# Recognizing a tautomerase-like domain with a minibinder

An exposed β-strand flanked by oily side chains poses a double problem: its backbone needs hydrogen-bond partners, while its neighbours need shelter from water. The target here, a 4-oxalocrotonate tautomerase-like domain-containing protein from Erwiniaceae, presents such a surface to a 69-residue minibinder.

Target sequence: MPHINVSFHQGPETQVDLQALSSALTEVIVEKLGINSQFVSVTIEPVDKNNWAEQVLKKYIHQPNYQVIKPVSYKYK

Starting binder, the first working design: SEEDELEVLDVNALLEFDKGEPTLYAKDVPPKMMEILEEFKEIIKKAIKFPIDEKELEYFWIQIMYVSN

Predicted starting complex, target first:
Amino acid sequence: MPHINVSFHQGPETQVDLQALSSALTEVIVEKLGINSQFVSVTIEPVDKNNWAEQVLKKYIHQPNYQVIKPVSYKYK
Amino acid sequence: SEEDELEVLDVNALLEFDKGEPTLYAKDVPPKMMEILEEFKEIIKKAIKFPIDEKELEYFWIQIMYVSN
Repeated sequence: MPHINVSFHQGPETQVDLQALSSALTEVIVEKLGINSQFVSVTIEPVDKNNWAEQVLKKYIHQPNYQVIKPVSYKYK
Repeated sequence: SEEDELEVLDVNALLEFDKGEPTLYAKDVPPKMMEILEEFKEIIKKAIKFPIDEKELEYFWIQIMYVSN
């Protein structure tokens, strides 16, 4: 059962249509993997700039049990 | 040379929104996974409106967790 998580930098004027985003990501999984949409789950996580290192880099990217497909192109400590 | 299903349980990708640079993938990524991530990138770029002057806020992280059979 696939799960998709999107974490993004949330600023005061950042705008996102959560339902449109969730539906569009789900449709890609249904089309590419042939999985019924009812088995696809999506979480969308706005993250403040000051929390990015803890909530994204350490939590997800620097985990040894995850395969990183596209590495970061910016520098954080 | 078998046709393999996508068997990766957890996949993390960071897609850079700014400047439209080509996506650089790790070596040996399955072609189907790259197709999915490219479509995700285009969808996310259209769905999230970042302020132009806040380049440091133009990044997003995608995690895909798939339970293989």

All structures and changes in binding described here are predicted, not measured.

## Q63L

Binder Gln63, in strand 3, pairs its backbone with target Asn5, lies against Tyr60 and Tyr66, and hydrogen-bonds to the latter. The mutant is predicted to bind less strongly than the working design. No reliable pose emerges, but leucine's lack of a polar tip may be the cost.

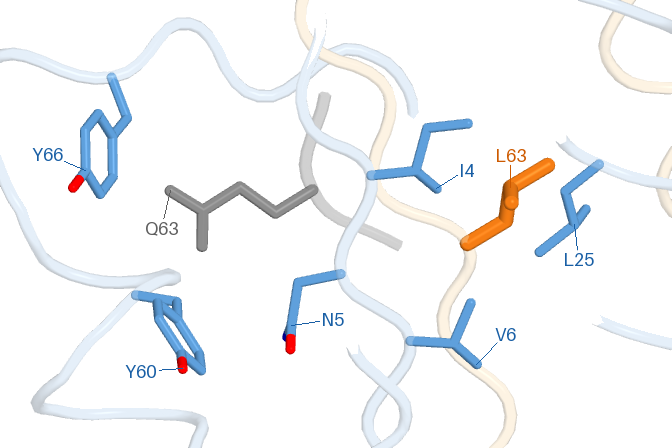
Q63L overlaid on the earlier pose, with the old side chain gray, the new one orange and target residues, including Asn5, Tyr60 and Tyr66, blue. In every panel, a dashed line is a polar contact in that particular model; the text counts only contacts that most of the models share.

## F40S

Phe40, in the binder's helix, nestles among target Ile4, Leu25, Val28 and Ile29. In the model, F40S behaves much like the working design, which is retained. Serine only grazes Leu25, and the binder shifts. New contacts, including binder Ile43 with target Leu21, may offset the losses.

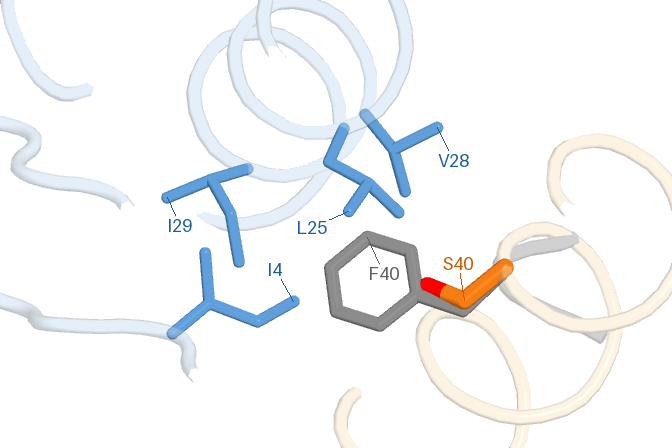
F40S beside target Ile4, Leu25, Val28 and Ile29.

## L37K

The binder's helical Leu37 rests on target Ile69. The mutant is expected to engage the target far less strongly than the working design. Its placement is uncertain, but a charge at a hydrocarbon contact probably carries a steep desolvation cost.

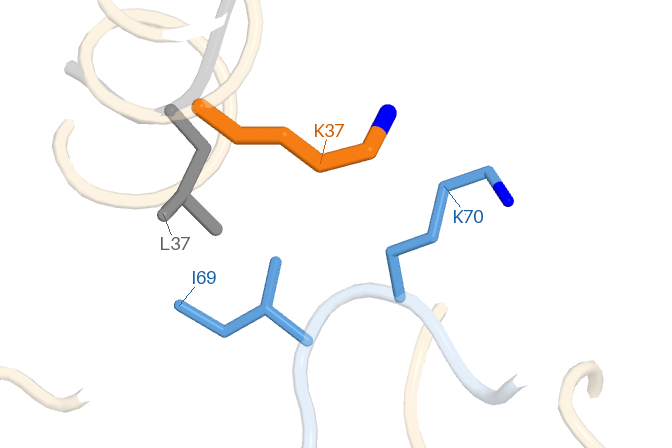
L37K beside target Ile69 and Lys70.

## E39D and I48L

Binder Glu39, in the helix, touches target Val28 and forms a salt bridge with Lys32, close to the like-charged Glu31. Binder loop residue Ile48 meets target Phe8, Val16 and Leu21. Predicted binding is weaker than the working design's. No dependable structure shows whether shorter reach or altered branching is responsible.

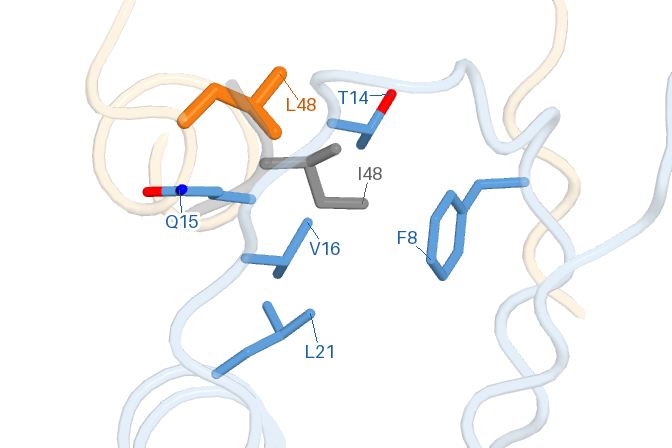
I48L beside target Phe8, Val16 and Leu21.

## K32L and A47T

In the binder's helix, Lys32 hydrogen-bonds to the backbone of the target's own Lys32, and Ala47 touches target Leu21. The mutant is modelled as roughly equivalent to the working design and is set aside. Leu32 lies against target Lys32 and Leu33, while Thr47 adds target Ala20 and a backbone bond to Asp17. These gains may merely balance the lost bond.

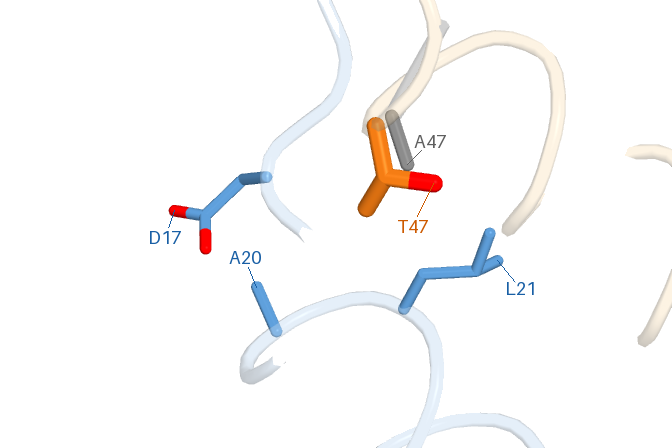
A47T beside target Asp17, Ala20 and Leu21.

## T23V and F40W

Binder Thr23, in strand 2, touches target Lys70, and binder Phe40 occupies the hydrophobic patch around target Leu25. The mutant is computed to engage less strongly than the working design. Its pose is unresolved. A site that accepts serine may be crowded by tryptophan, though T23V could also contribute.

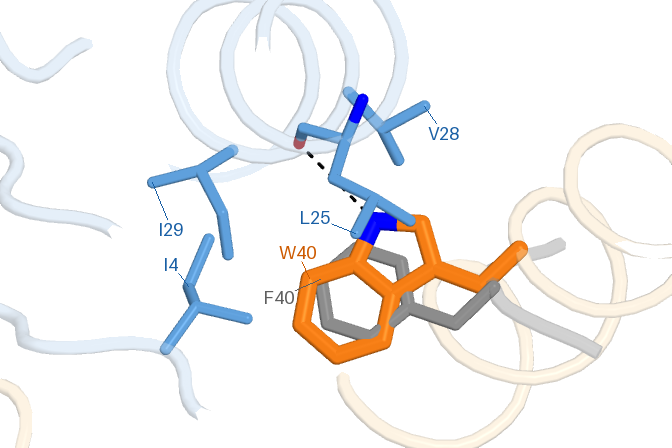
F40W beside target Ile4, Leu25, Val28 and Ile29.

## V11Q and A26I

Binder Val11, in strand 1, and Ala26, in a loop, both touch target Ile69, with Ala26 also bonding to its backbone. The mutant is predicted to bind about as strongly as the working design, which stays. Gln11 finds no steady partner, and backbone bonds to target Gln67 and Ile69 disappear. The larger Ile26 still covers Ile69, perhaps compensating.

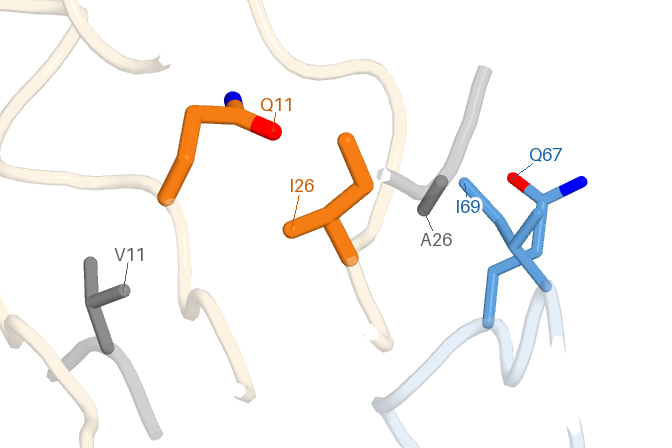
V11Q and A26I near target Gln67 and Ile69, with the old binder overlaid on the new pose.

## E16D and E35Y

Binder Glu16, in strand 1, hydrogen-bonds to target Ser73, and the binder's helical Glu35 pairs with the charge of target Lys32. In prediction, the mutant behaves as a severely compromised binder beside the working design. It adopts no trustworthy pose. Losing the salt bridge is a plausible cause, but neither swap is tested alone.

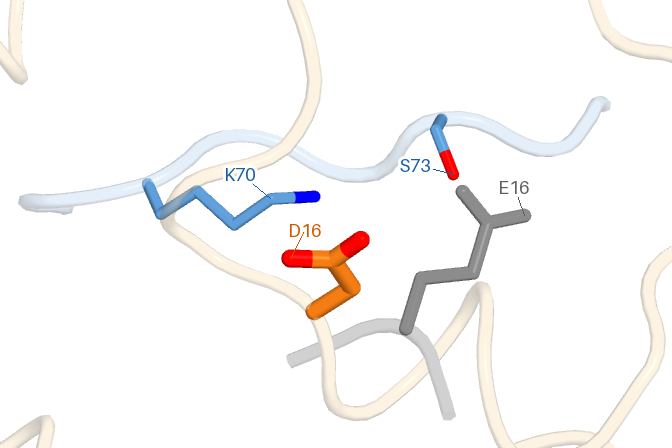
E16D overlaid on the earlier pose, near target Lys70 and Ser73.

## I48M and Q63H

Binder Ile48 fits against target Phe8, Val16 and Leu21, while binder Gln63 bonds to target Asn5 and Tyr66. The mutant is expected to engage less strongly than the working design. Its contacts are uncertain: methionine's flexibility or histidine's different hydrogen-bond geometry could each be costly.

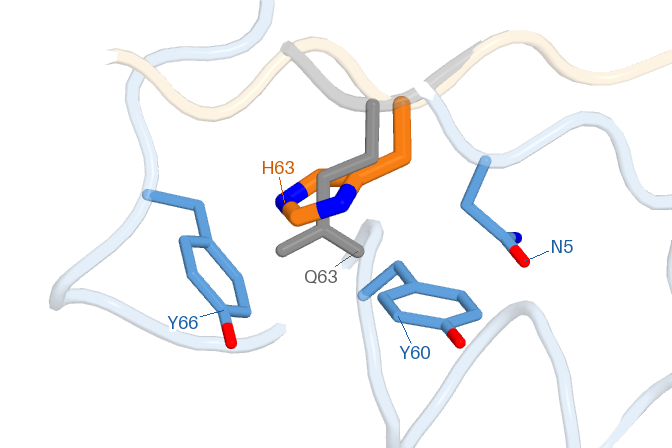
Q63H beside target Asn5, Tyr60 and Tyr66.

## T23W and I44Y

Binder Thr23 meets target Lys70, and the binder's helical Ile44 meets target Val6. Computed binding falls below that of the working design. No clear pose results, and either large ring may be too bulky for its site.

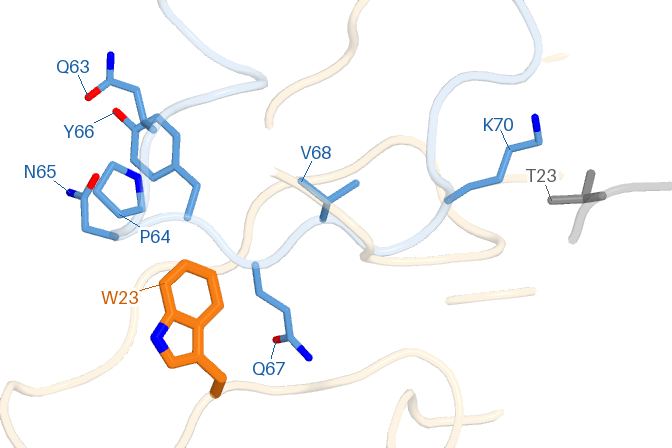
T23W overlaid on the earlier pose, near target Gln67, Val68 and Lys70.

## A26L and Q63M

Binder Ala26 sits on target Ile69, and binder Gln63 on target Tyr60 and Tyr66. The mutant is modelled as a poorer binder than the working design. It cannot be placed reliably. Suspicion falls on position 63, where losing glutamine alone already hurts, though A26L is not cleared.

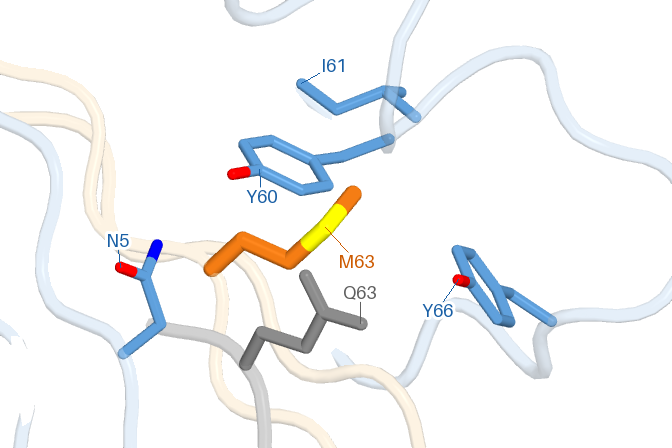
Q63M overlaid on the earlier pose, near target Asn5, Tyr60 and Tyr66.

## W61F

Binder Trp61, in strand 3, pairs its backbone with target Ser7 and presses against Trp52, Val56, Tyr60 and Ile61. The mutant is predicted to engage far more strongly than the working design, and replaces it.

Phe61 keeps all these partners except Ile61. The binder shifts, giving up some strand 1 contacts while bringing its Tyr59 onto target Trp52 and its Phe60 onto target Val6. The smaller ring probably lets strand 3 seat better while preserving aromatic packing.

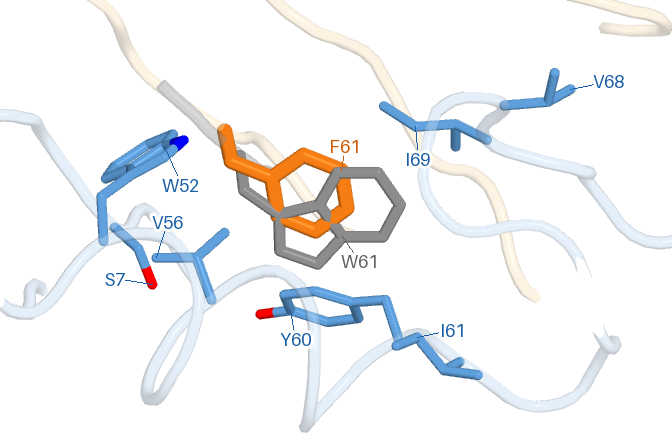
W61F beside target Ser7, Trp52, Val56, Tyr60 and Ile61.

## F60V and M65I

In strand 3, binder Phe60 now touches target Val6, Phe8 and Val16, and binder Met65 pairs its backbone with target His3. Predicted binding exceeds the working design's, so both swaps join W61F.

Val60 touches only Phe8, and Ile65 keeps the backbone bond. The pose shifts again, bringing binder Leu14 to target Pro71 and Tyr74, and binder Glu16 to target Ser73. Both new residues are β-branched, which may favor the strand, but neither can be credited alone.

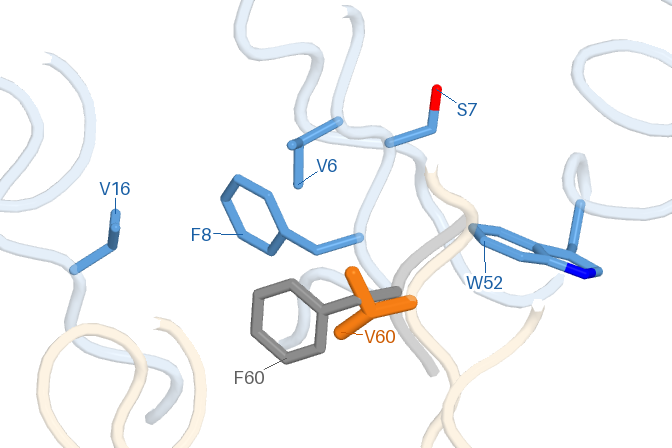
F60V beside target Val6, Phe8 and Val16.

## K49T and I65L

Binder loop residue Lys49 leans on target Gln15 and bonds to its backbone, while binder Ile65 pairs with target His3. The modelled mutant behaves about like the working design and is not kept. Both backbone bonds survive, suggesting that they matter more than these side chains, including the β-branch at position 65.

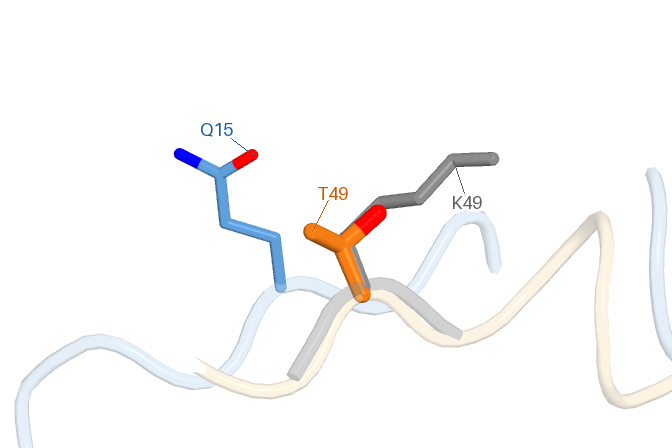
K49T beside target Gln15.

## V60A

Binder Val60 touches target Phe8. The mutant is expected to engage about as strongly as the working design, which keeps valine. Alanine still reaches Phe8, and binder Phe50 joins it there, so neither bulk nor branching seems essential.

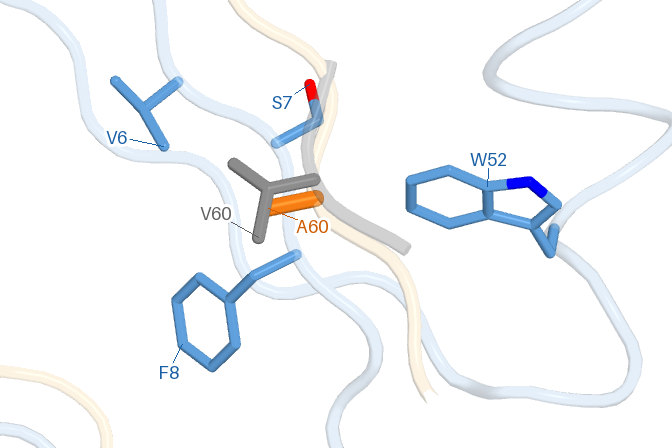
V60A beside target Val6, Ser7, Phe8 and Trp52.

## D10T and E58N

Binder Asp10, in strand 1, only brushes target Gln63. Binder Glu58, in strand 3, hydrogen-bonds to target His9 and forms a salt bridge with target Lys49. The mutant is predicted to bind more strongly than the working design, and both swaps are kept. Thr10 has no steady partner, while Asn58 hydrogen-bonds to target Lys49. These contacts do not explain the gain.

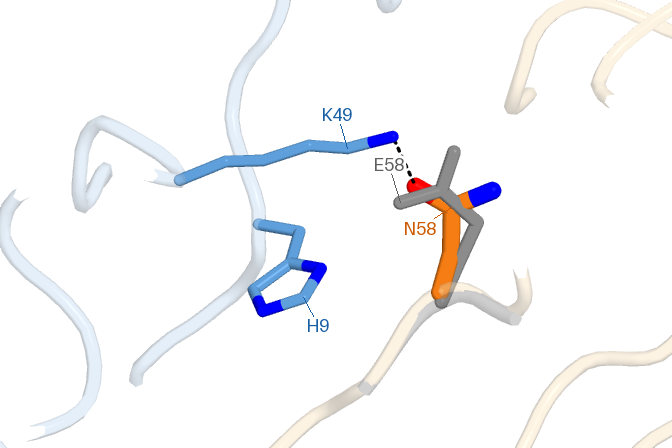
E58N beside target His9 and Lys49.

## What the target wants

The best design of the series carries D10T, E58N, F60V, W61F and M65I. Its interface is modelled with confidence, and its predicted binding is far stronger than the starting binder's.

Final sequence: SEEDELEVLTVNALLEFDKGEPTLYAKDVPPKMMEILEEFKEIIKKAIKFPIDEKELNYVFIQIIYVSN

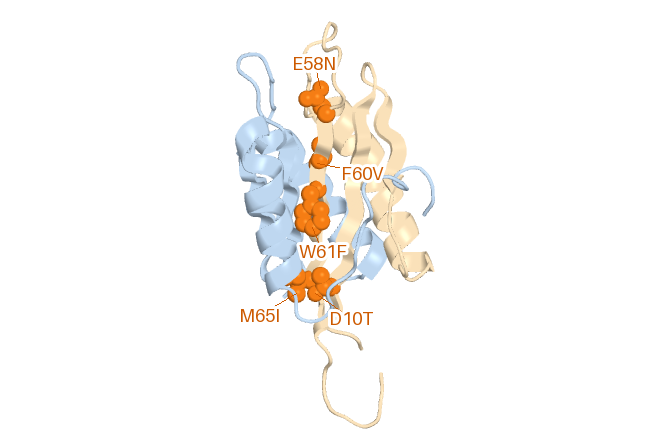
The final complex, with the target pale blue, the binder pale orange and side chains that differ from the start as orange spheres.

The predictions favor a binder strand whose positions 59, 61, 63 and 65 pair with the backbone of target His9, Ser7, Asn5 and His3. The clearest gain comes from phenylalanine rather than tryptophan at 61, facing target Trp52, Val56 and Tyr60. Binder position 60 can be small and nonpolar, and 65 accepts isoleucine or leucine. Glutamine is favored at 63, although its bond to target Tyr66 is absent from the final model. Binder Thr10 and Asn58 are favored as a pair.

The binder's helix and following loop cover the target's hydrophobic flank with Ile36, Phe40, Ile43 and Ile48, though position 40 tolerates serine in the starting design. Binder Glu35 and Glu39 supply negative charge for target Lys32.

The predictions argue against lysine at binder position 37 and leucine at 63. Less firmly, because the swaps come in pairs, they discourage larger aromatics at 23, 40 and 44, replacing Ile48, and shortening or removing the acidic side chains at 16, 35 and 39.